# Nanobody design against a class IV adenylate cyclase

A cysteine near the end of a helix marks this site on the class IV adenylate cyclase of a Candidatus Moranbacteria bacterium. Lysines precede it, and a second helix and a pair of strands lie nearby. The binder is a 121-residue nanobody. All structures and binding effects described here come from computational prediction, not from experiment.

Target sequence: MNKVEIEKKYLIKGKNTAKIIKKLTCLGASHVEDIKQTDVYFNTPKRSSLSSKECLRIRTINNKIFEITYKPPTAENHQSSNFFAKQEINLSVDSAKMAEVVLLSIGCKIITKVEKNRKCFRLDKFEIFLDNVKGAGMFLEVETIDYPKNTFTRLMEIETIVASLGINSADVESKPYRDLVMEEK

Starting nanobody: QVQLVESGGGLVQPGGSLRLSCAASGILENAFGMGWYRQAPGKQRELVARSLPGDLSFYADSVKGRFTISRDNDKSTVYLQMNSLKPEDTAVYYCNILLLTDDDDDVEASWGQGTQVTVSS

Predicted complex (target, then binder):
Amino acid sequence: MNKVEIEKKYLIKGKNTAKIIKKLTCLGASHVEDIKQTDVYFNTPKRSSLSSKECLRIRTINNKIFEITYKPPTAENHQSSNFFAKQEINLSVDSAKMAEVVLLSIGCKIITKVEKNRKCFRLDKFEIFLDNVKGAGMFLEVETIDYPKNTFTRLMEIETIVASLGINSADVESKPYRDLVMEEK
Amino acid sequence: QVQLVESGGGLVQPGGSLRLSCAASGILENAFGMGWYRQAPGKQRELVARSLPGDLSFYADSVKGRFTISRDNDKSTVYLQMNSLKPEDTAVYYCNILLLTDDDDDVEASWGQGTQVTVSS
Repeated sequence: MNKVEIEKKYLIKGKNTAKIIKKLTCLGASHVEDIKQTDVYFNTPKRSSLSSKECLRIRTINNKIFEITYKPPTAENHQSSNFFAKQEINLSVDSAKMAEVVLLSIGCKIITKVEKNRKCFRLDKFEIFLDNVKGAGMFLEVETIDYPKNTFTRLMEIETIVASLGINSADVESKPYRDLVMEEK
Repeated sequence: QVQLVESGGGLVQPGGSLRLSCAASGILENAFGMGWYRQAPGKQRELVARSLPGDLSFYADSVKGRFTISRDNDKSTVYLQMNSLKPEDTAVYYCNILLLTDDDDDVEASWGQGTQVTVSS
């Protein structure tokens, strides 16, 4: 019944993004947009014993779109593979600054900030992102949305797409950008 | 070093069907995809369908639901089944194969000579 996001992320070595974009075009992908994205991540006030398996953030897109995202823990599958299949709860807001004031006022604390420039592509049912993440490097994400029963098939298709872009499957990155940015400190 | 031979083009009425074939020969080391492009008069060549390993296929929006790409790996042949043809599908259709180059991580393509598809009442 409920669909989930199915995604994988890969480190891009050598920073050869122009050639990856050429390959995307050869596969039939369309360039959708370029976005600048800032995510501010928060801890919750009473869940210090929780191991950060949940995610609370304020996202700003192109200084025009602002949203609060909450991702609940997905403990059954979260640590068993190099992919992410997660539920997301998104709330559009009129002001990232006021949303931050609300979260700080109820006792949330800022953990880190992730800033990225993202090139967005569409290939059939897949969204493909080339990300330049400040302080972490260049990454490719491939994602789709489907029913949980189709997850294995979609992951195999993602691996086929990624191989066709010349990206080594060993370069899969299972850590979220939040964690990668925090490690660079 | 790779040769591609298309066949199956022709004249057809709107709503009709055609099946294009493309046979590949030669050494296909580093090949990763076969596909169909088309070029209408006065327009740039555009991708119509791409076939990747594992029966993964992609289509241009203008042909989704009407065209189906398929492969016969034993014969190194790719097909394009075209149904519900429209006058705007009139074009020369080209087969290609994509090869991944080793040293510069670039893509090279080998192309066939093309086959004419004309959809006219």

Numbering runs sequentially along each chain and follows no antibody scheme. Initially, the binder's CDR3 meets target K22, K23 and C26, while CDR2 reaches target L27, L123, D124, F126 and the helix carrying T160. Each step makes replacements in the reference, the best design so far.

## 1. N30G and A109E

Neither N30 in CDR1 nor A109 in CDR3 has a steady target contact. Scored against the target, the variant shows a predicted gain in affinity and becomes the reference. E109 rests against target C26, while G30 stays unengaged. The longer side chain may add contact, though glycine could also relax CDR1.

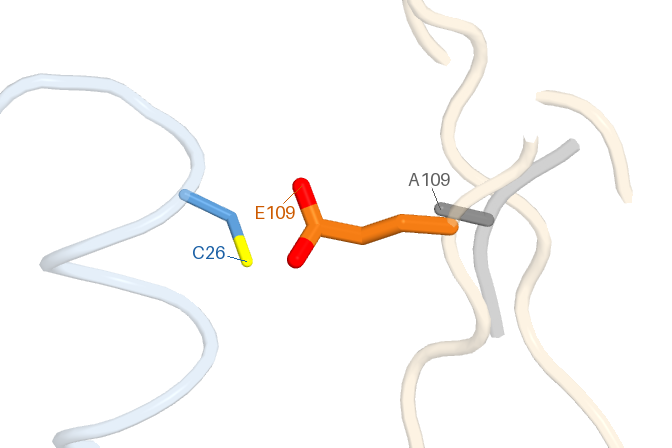
A109E beside target C26, with the old side chain gray, the new one orange and target residues blue. Throughout, dashed lines are the polar contacts of just the one model drawn; the description keeps to bonds found in a majority of the models.

## 2. G33S and M34L

Both original CDR1 residues lack a steady hold on the target. The pair is predicted to be strongly affinity-reducing and is dropped. S33 grazes target L27. Binder L100 gains target S164, but F32 loses it, and D104 loses its backbone hydrogen bond to target K23. The replacements may disturb how the loops sit.

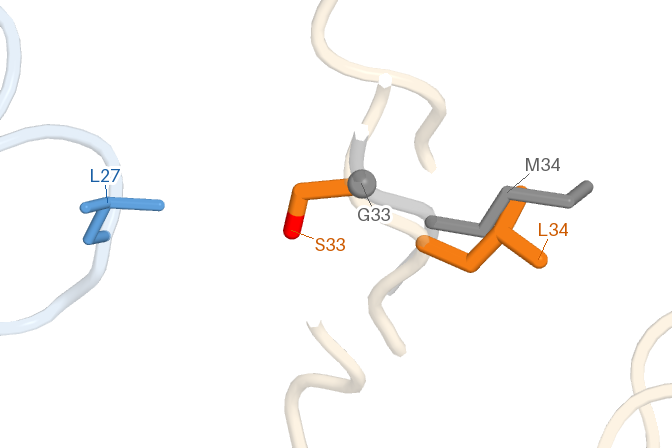
G33S and M34L, with target L27.

## 3. L52M and L56W

In CDR2, L52 touches target L27 and T160, and L56 lies against target E157, T160 and I161. The bottom line is that predicted binding is about the same, so the reference stays. Both positions keep their partners, and W56 adds target F126 and a hydrogen bond to target D124. Binder Y37 and R50 gain hydrogen bonds, but K64 loses its salt bridge to target D124, and F58 loses target I161. Gains and losses may cancel.

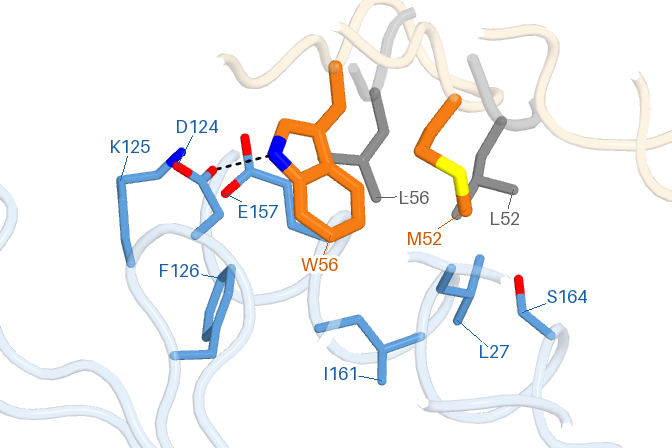
L52M and L56W among target L27, D124, F126, E157 and I161.

## 4. D106P and V107L

In CDR3, D106 touches target K19, and V107 touches target K22 and K23. This binder is predicted to bind far more weakly than the reference and is discarded. It cannot be placed reliably on the target. Proline removes an acid near the lysines and constrains the backbone, either of which could matter, as could leucine's shape.

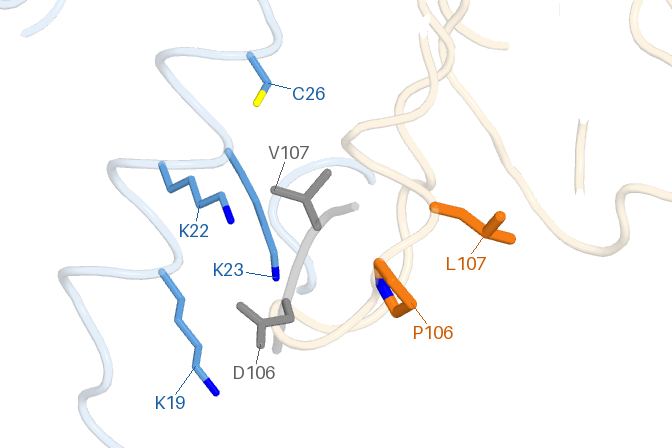
D106P and V107L laid onto the earlier pose, with target K19, K22, K23 and C26.

## 5. F32I and F58L

F32 in CDR1 meets target S164, and F58 in CDR2 covers target L123, D124, F126 and I161. With these replacements, binding is predicted to be better, and both are carried forward. I32 keeps its partner, while L58 retains only target L123 and D124. In the binder framework, Y37 gains a hydrogen bond to the target C26 backbone, L47 meets target G28, and D61 forms a salt bridge with target R122. Smaller side chains may let the framework settle closer.

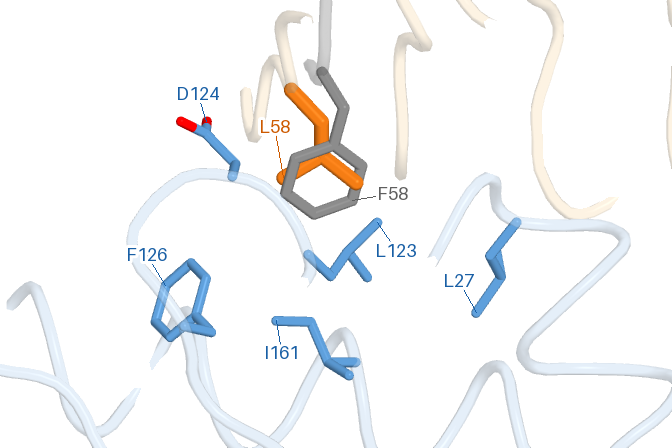
F58L near target L123, D124, F126 and I161.

## 6. D104P and E108T

In CDR3, D104 makes a backbone hydrogen bond to target K23, and E108 has no steady partner. The variant shows a predicted loss in affinity and is not kept. P104 preserves the bond, and binder L58 gains target F126. However, binder L100 and D105 lose target K23, and D105 loses its salt bridge to target K19. Proline may bend the loop away, and the pair also removes negative charge.

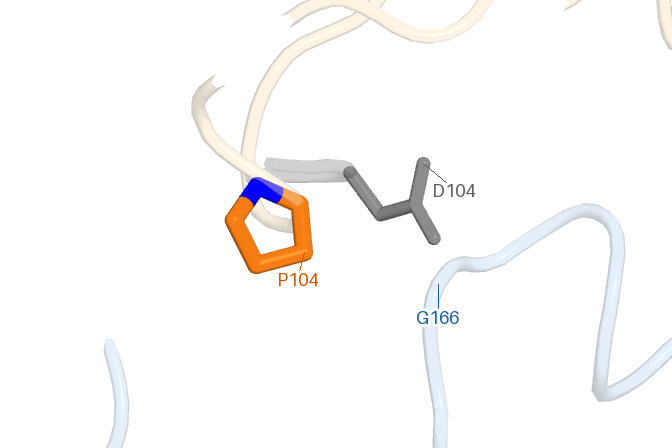
D104P near target G166.

## 7. L58P and D105Y

L58 sits against target L123 and D124. D105 has a salt bridge to target K19 and a backbone hydrogen bond to target K23. The pair is predicted to be sharply affinity-reducing, leaving the reference unchanged. No dependable binding position emerges. Proline could distort the strand at 58, and tyrosine cannot supply the salt bridge.

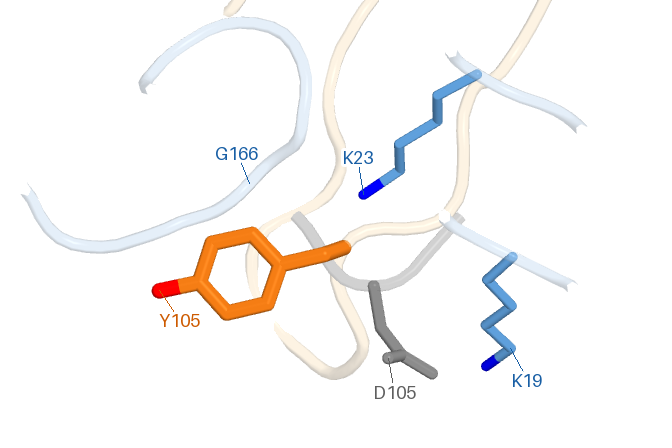
D105Y with target K19, K23 and G166.

## 8. G54K and V107I

G54 in CDR2 has no steady contact. V107 touches target K22 and K23 and makes a backbone hydrogen bond to K22. The result is improved predicted binding, and this variant becomes the reference. I107 keeps those contacts and adds target C26, from which binder E109 largely withdraws. K54 only brushes target T160. Isoleucine plausibly fills the space along the helix better, though lysine's share is unresolved.

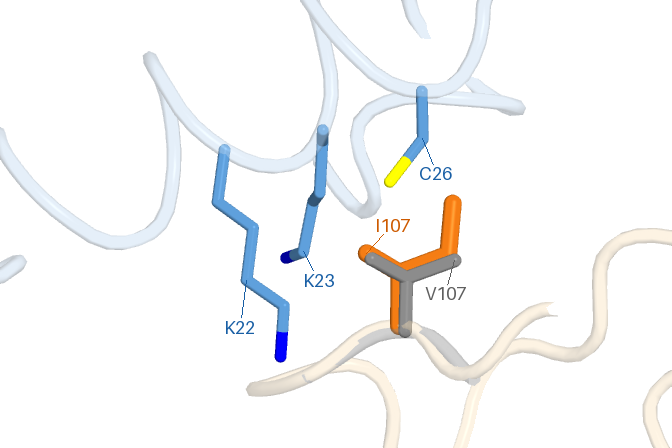
V107I against target K22, K23 and C26.

## 9. D104P and I107V

D104 hydrogen-bonds to target K23 through its backbone, and I107 spans target K22, K23 and C26. This binder is expected to bind more weakly than the reference and is set aside. V107 loses target K22. Binder D103 takes over the target K19 salt bridge from D105, E109 regains target C26, and L100 loses target K23. The losses at L100 and D105 echo step 6, suggesting that P104 shifts the loop.

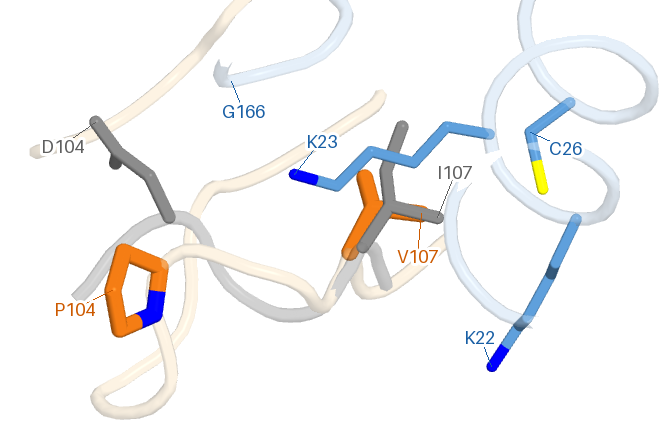
D104P and I107V with target K22, K23, C26 and G166.

## 10. L58F and E109P

L58 now touches target L123, D124 and F126, while E109 skims target C26. With both replaced, predicted binding is poorer, and the reference holds. F58 adds target I161, and P109 rests on target C26. Yet binder R50 loses its hydrogen bond to the target L27 backbone, and Y59 loses its own to target D124. The ring may prop the surfaces apart, which would fit step 5, but neither step isolates it.

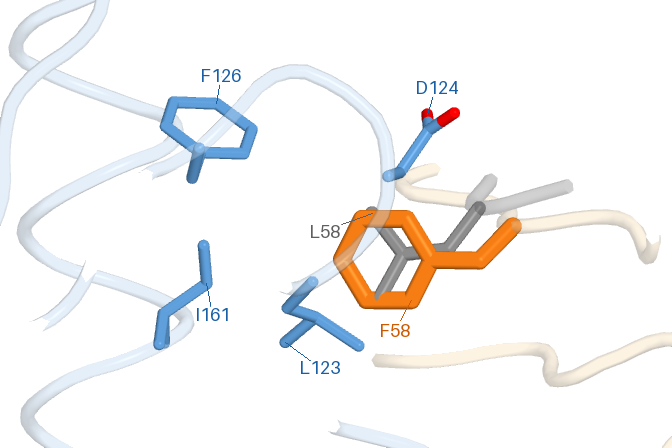
L58F with target L123, D124, F126 and I161.

## 11. S57T and D102P

S57 in CDR2 lightly touches target D124, and D102 in CDR3 has no steady partner. The variant shows essentially no change in predicted affinity and is not adopted. Contacts stay the same, probably because both positions are peripheral.

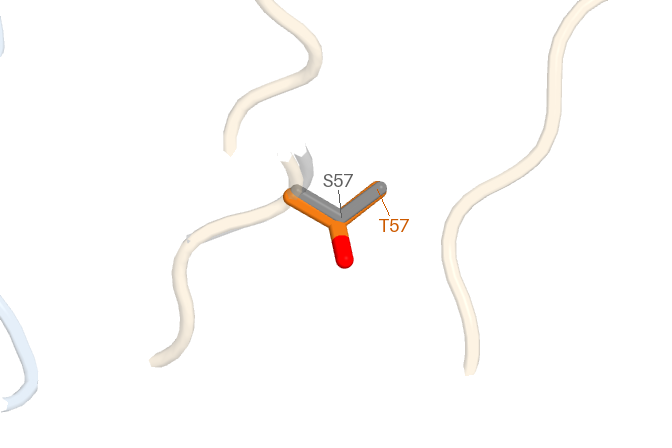
S57T, with no target residue close enough to be drawn.

## 12. L98Y and L100T

In CDR3, L98 covers target C26 and L27, and L100 lies against target K23. The pair is predicted to be strongly affinity-reducing and is dropped. Y98 keeps only C26, and T100 loses steady contact. Binder P53, Y59 and D106 also lose their links to target T160, D124 and K22, respectively. Tyrosine may be too bulky here, and threonine too short to reach the lysine's hydrocarbon stem.

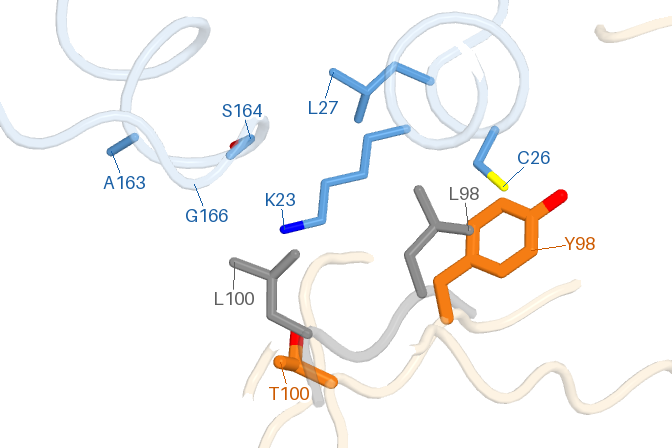
L98Y and L100T near target K23, C26, L27 and S164.

## 13. L58Y and D106R

L58 contacts target L123, D124 and F126, and D106 forms a salt bridge with target K22. The bottom line is far poorer predicted binding, so the reference stays. The model finds no trustworthy placement. Arginine would put positive charge beside the lysine, and tyrosine may crowd the strands.

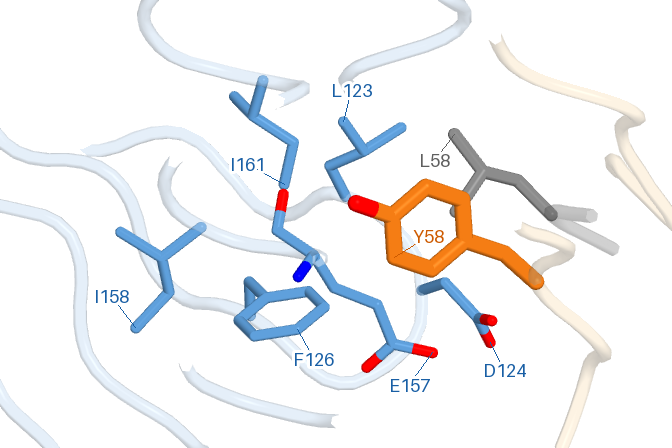
L58Y among target L123, D124, F126 and I161.

## 14. P53Q and Y59F

In CDR2, P53 rests on target T160, and Y59 makes a backbone hydrogen bond to target D124. This binder is predicted to bind about as strongly as the reference, which is retained. Q53 only grazes T160, while binder L52 gains firmer contact with target L27. F59 keeps the backbone bond, so the hydroxyl appears dispensable.

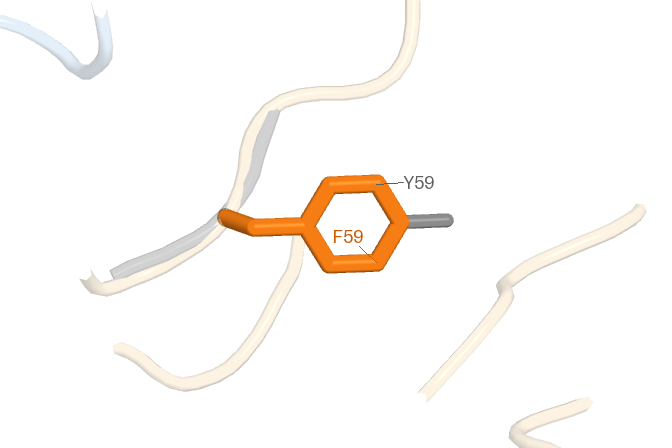
Y59F, with no target residue near enough to appear.

## 15. L56R and L98G

L56 lies against target E157, T160 and I161, and L98 against target C26 and L27. With these replacements, binding is expected to be much poorer, and neither is kept. The complex has no reliable predicted arrangement. Glycine removes a hydrophobic side chain, and arginine may suit target I161 poorly despite the acid nearby.

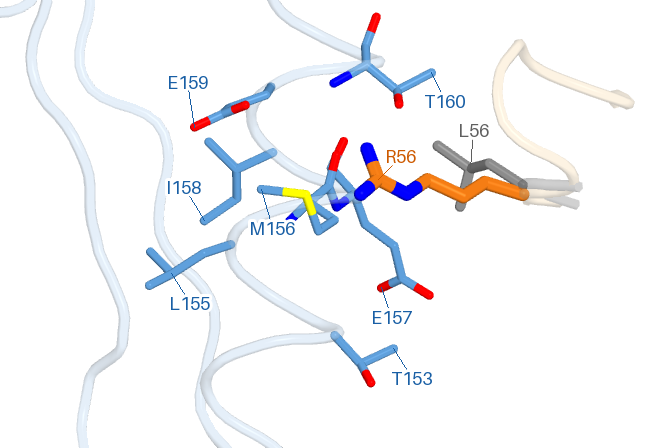
L56R laid onto the earlier pose, with target M156, E157 and T160.

## 16. L98V and L100P

L98 again starts on target C26 and L27, and L100 on target K23. The variant shows a predicted loss in affinity and is set aside. V98 loses L27, and P100 has no steady contact. Binder E109 gains target C26, but D104 and D105 lose their bonds to target K23 and K19, respectively. Together with step 12, this suggests that leucine's reach and shape suit these positions.

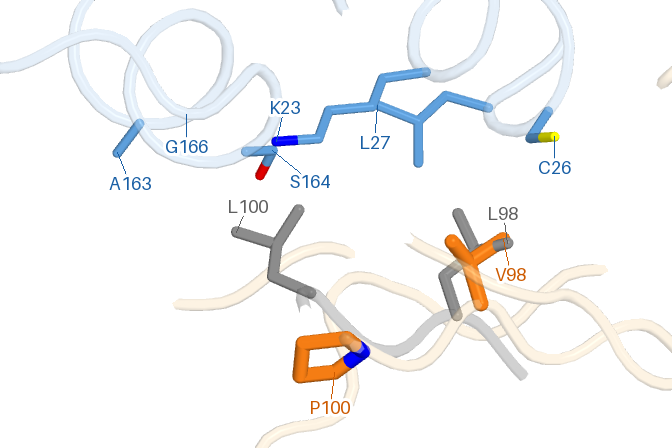
L98V and L100P near target K23, C26 and L27.

## 17. L52I and L58I

L52 lightly touches target L27, T160 and S164, while L58 meets target L123, D124 and F126. The pair is predicted to be markedly affinity-reducing and is discarded. I52 rests on L27 alone, and I58 loses F126. Binder D104 and E109 gain contacts, but P53 and L56 lose target T160, and R50 loses its hydrogen bond to target L27. Branching nearer the backbone may displace CDR2.

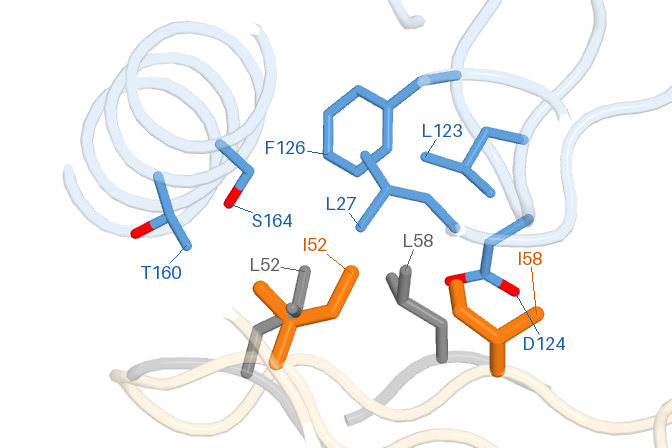
L52I and L58I with target L27, L123, D124, F126 and T160.

## 18. L56E and D104E

L56 touches target E157, T160 and I161, and D104 has its backbone bond to target K23. The result is far poorer predicted binding, and the reference stands. No credible placement is found. Glutamate at 56 would face target E157, making repulsion a likely cause, though D104E may contribute.

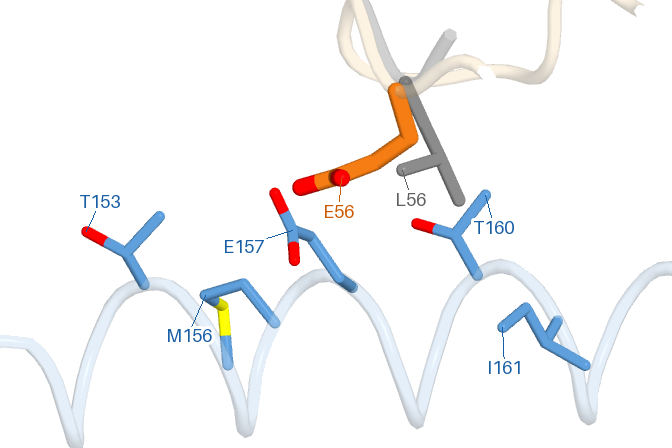
L56E laid onto the earlier pose, with target E157, T160 and I161.

## The final design

The best design comes from step 8 and carries N30G, F32I, G54K, F58L, V107I and A109E. Its interface is modelled with confidence, and its predicted binding is far better than at the start.

Final nanobody: QVQLVESGGGLVQPGGSLRLSCAASGILEGAIGMGWYRQAPGKQRELVARSLPKDLSLYADSVKGRFTISRDNDKSTVYLQMNSLKPEDTAVYYCNILLLTDDDDDIEESWGQGTQVTVSS

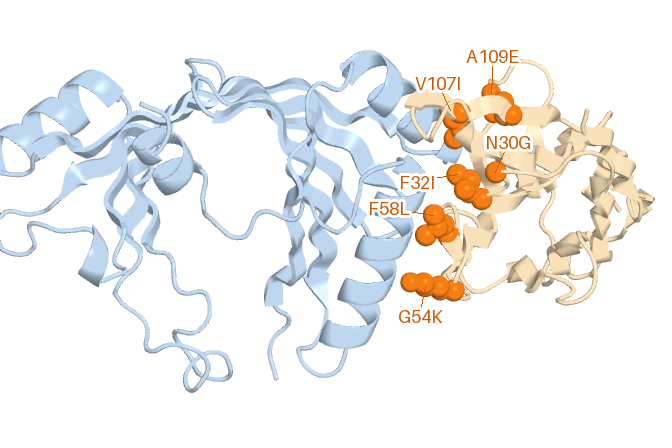
The final complex, with the target pale blue, the binder pale orange and side chains that differ from the start as orange spheres.

## What the target wants

Because replacements come in pairs, preferences at single positions are inferences. Along target K22, K23, C26 and L27, the predictions favor aliphatic binder side chains: leucine at 98 and 100 and isoleucine at 107. They also favor aspartates at 105 and 106, facing target K19 and K22, with D104 supplying a backbone bond to target K23.

Across the rest of the site, they favor binder I32 against target S164, leucine at 58 against the strands, and a hydrophobic residue at 56 over target T160 and I161, where tryptophan is also tolerated. Binder Y37 and R50 hydrogen-bond to the target backbone around C26, while D61 and K64 pair with target R122 and D124.

Binder positions 53, 57, 59 and 102 accept the replacements tried. The predictions disfavor designs with charge at 56, arginine at 106, rings or isoleucine at 58, proline at 100, 104 or 106, or the G33S and M34L pair.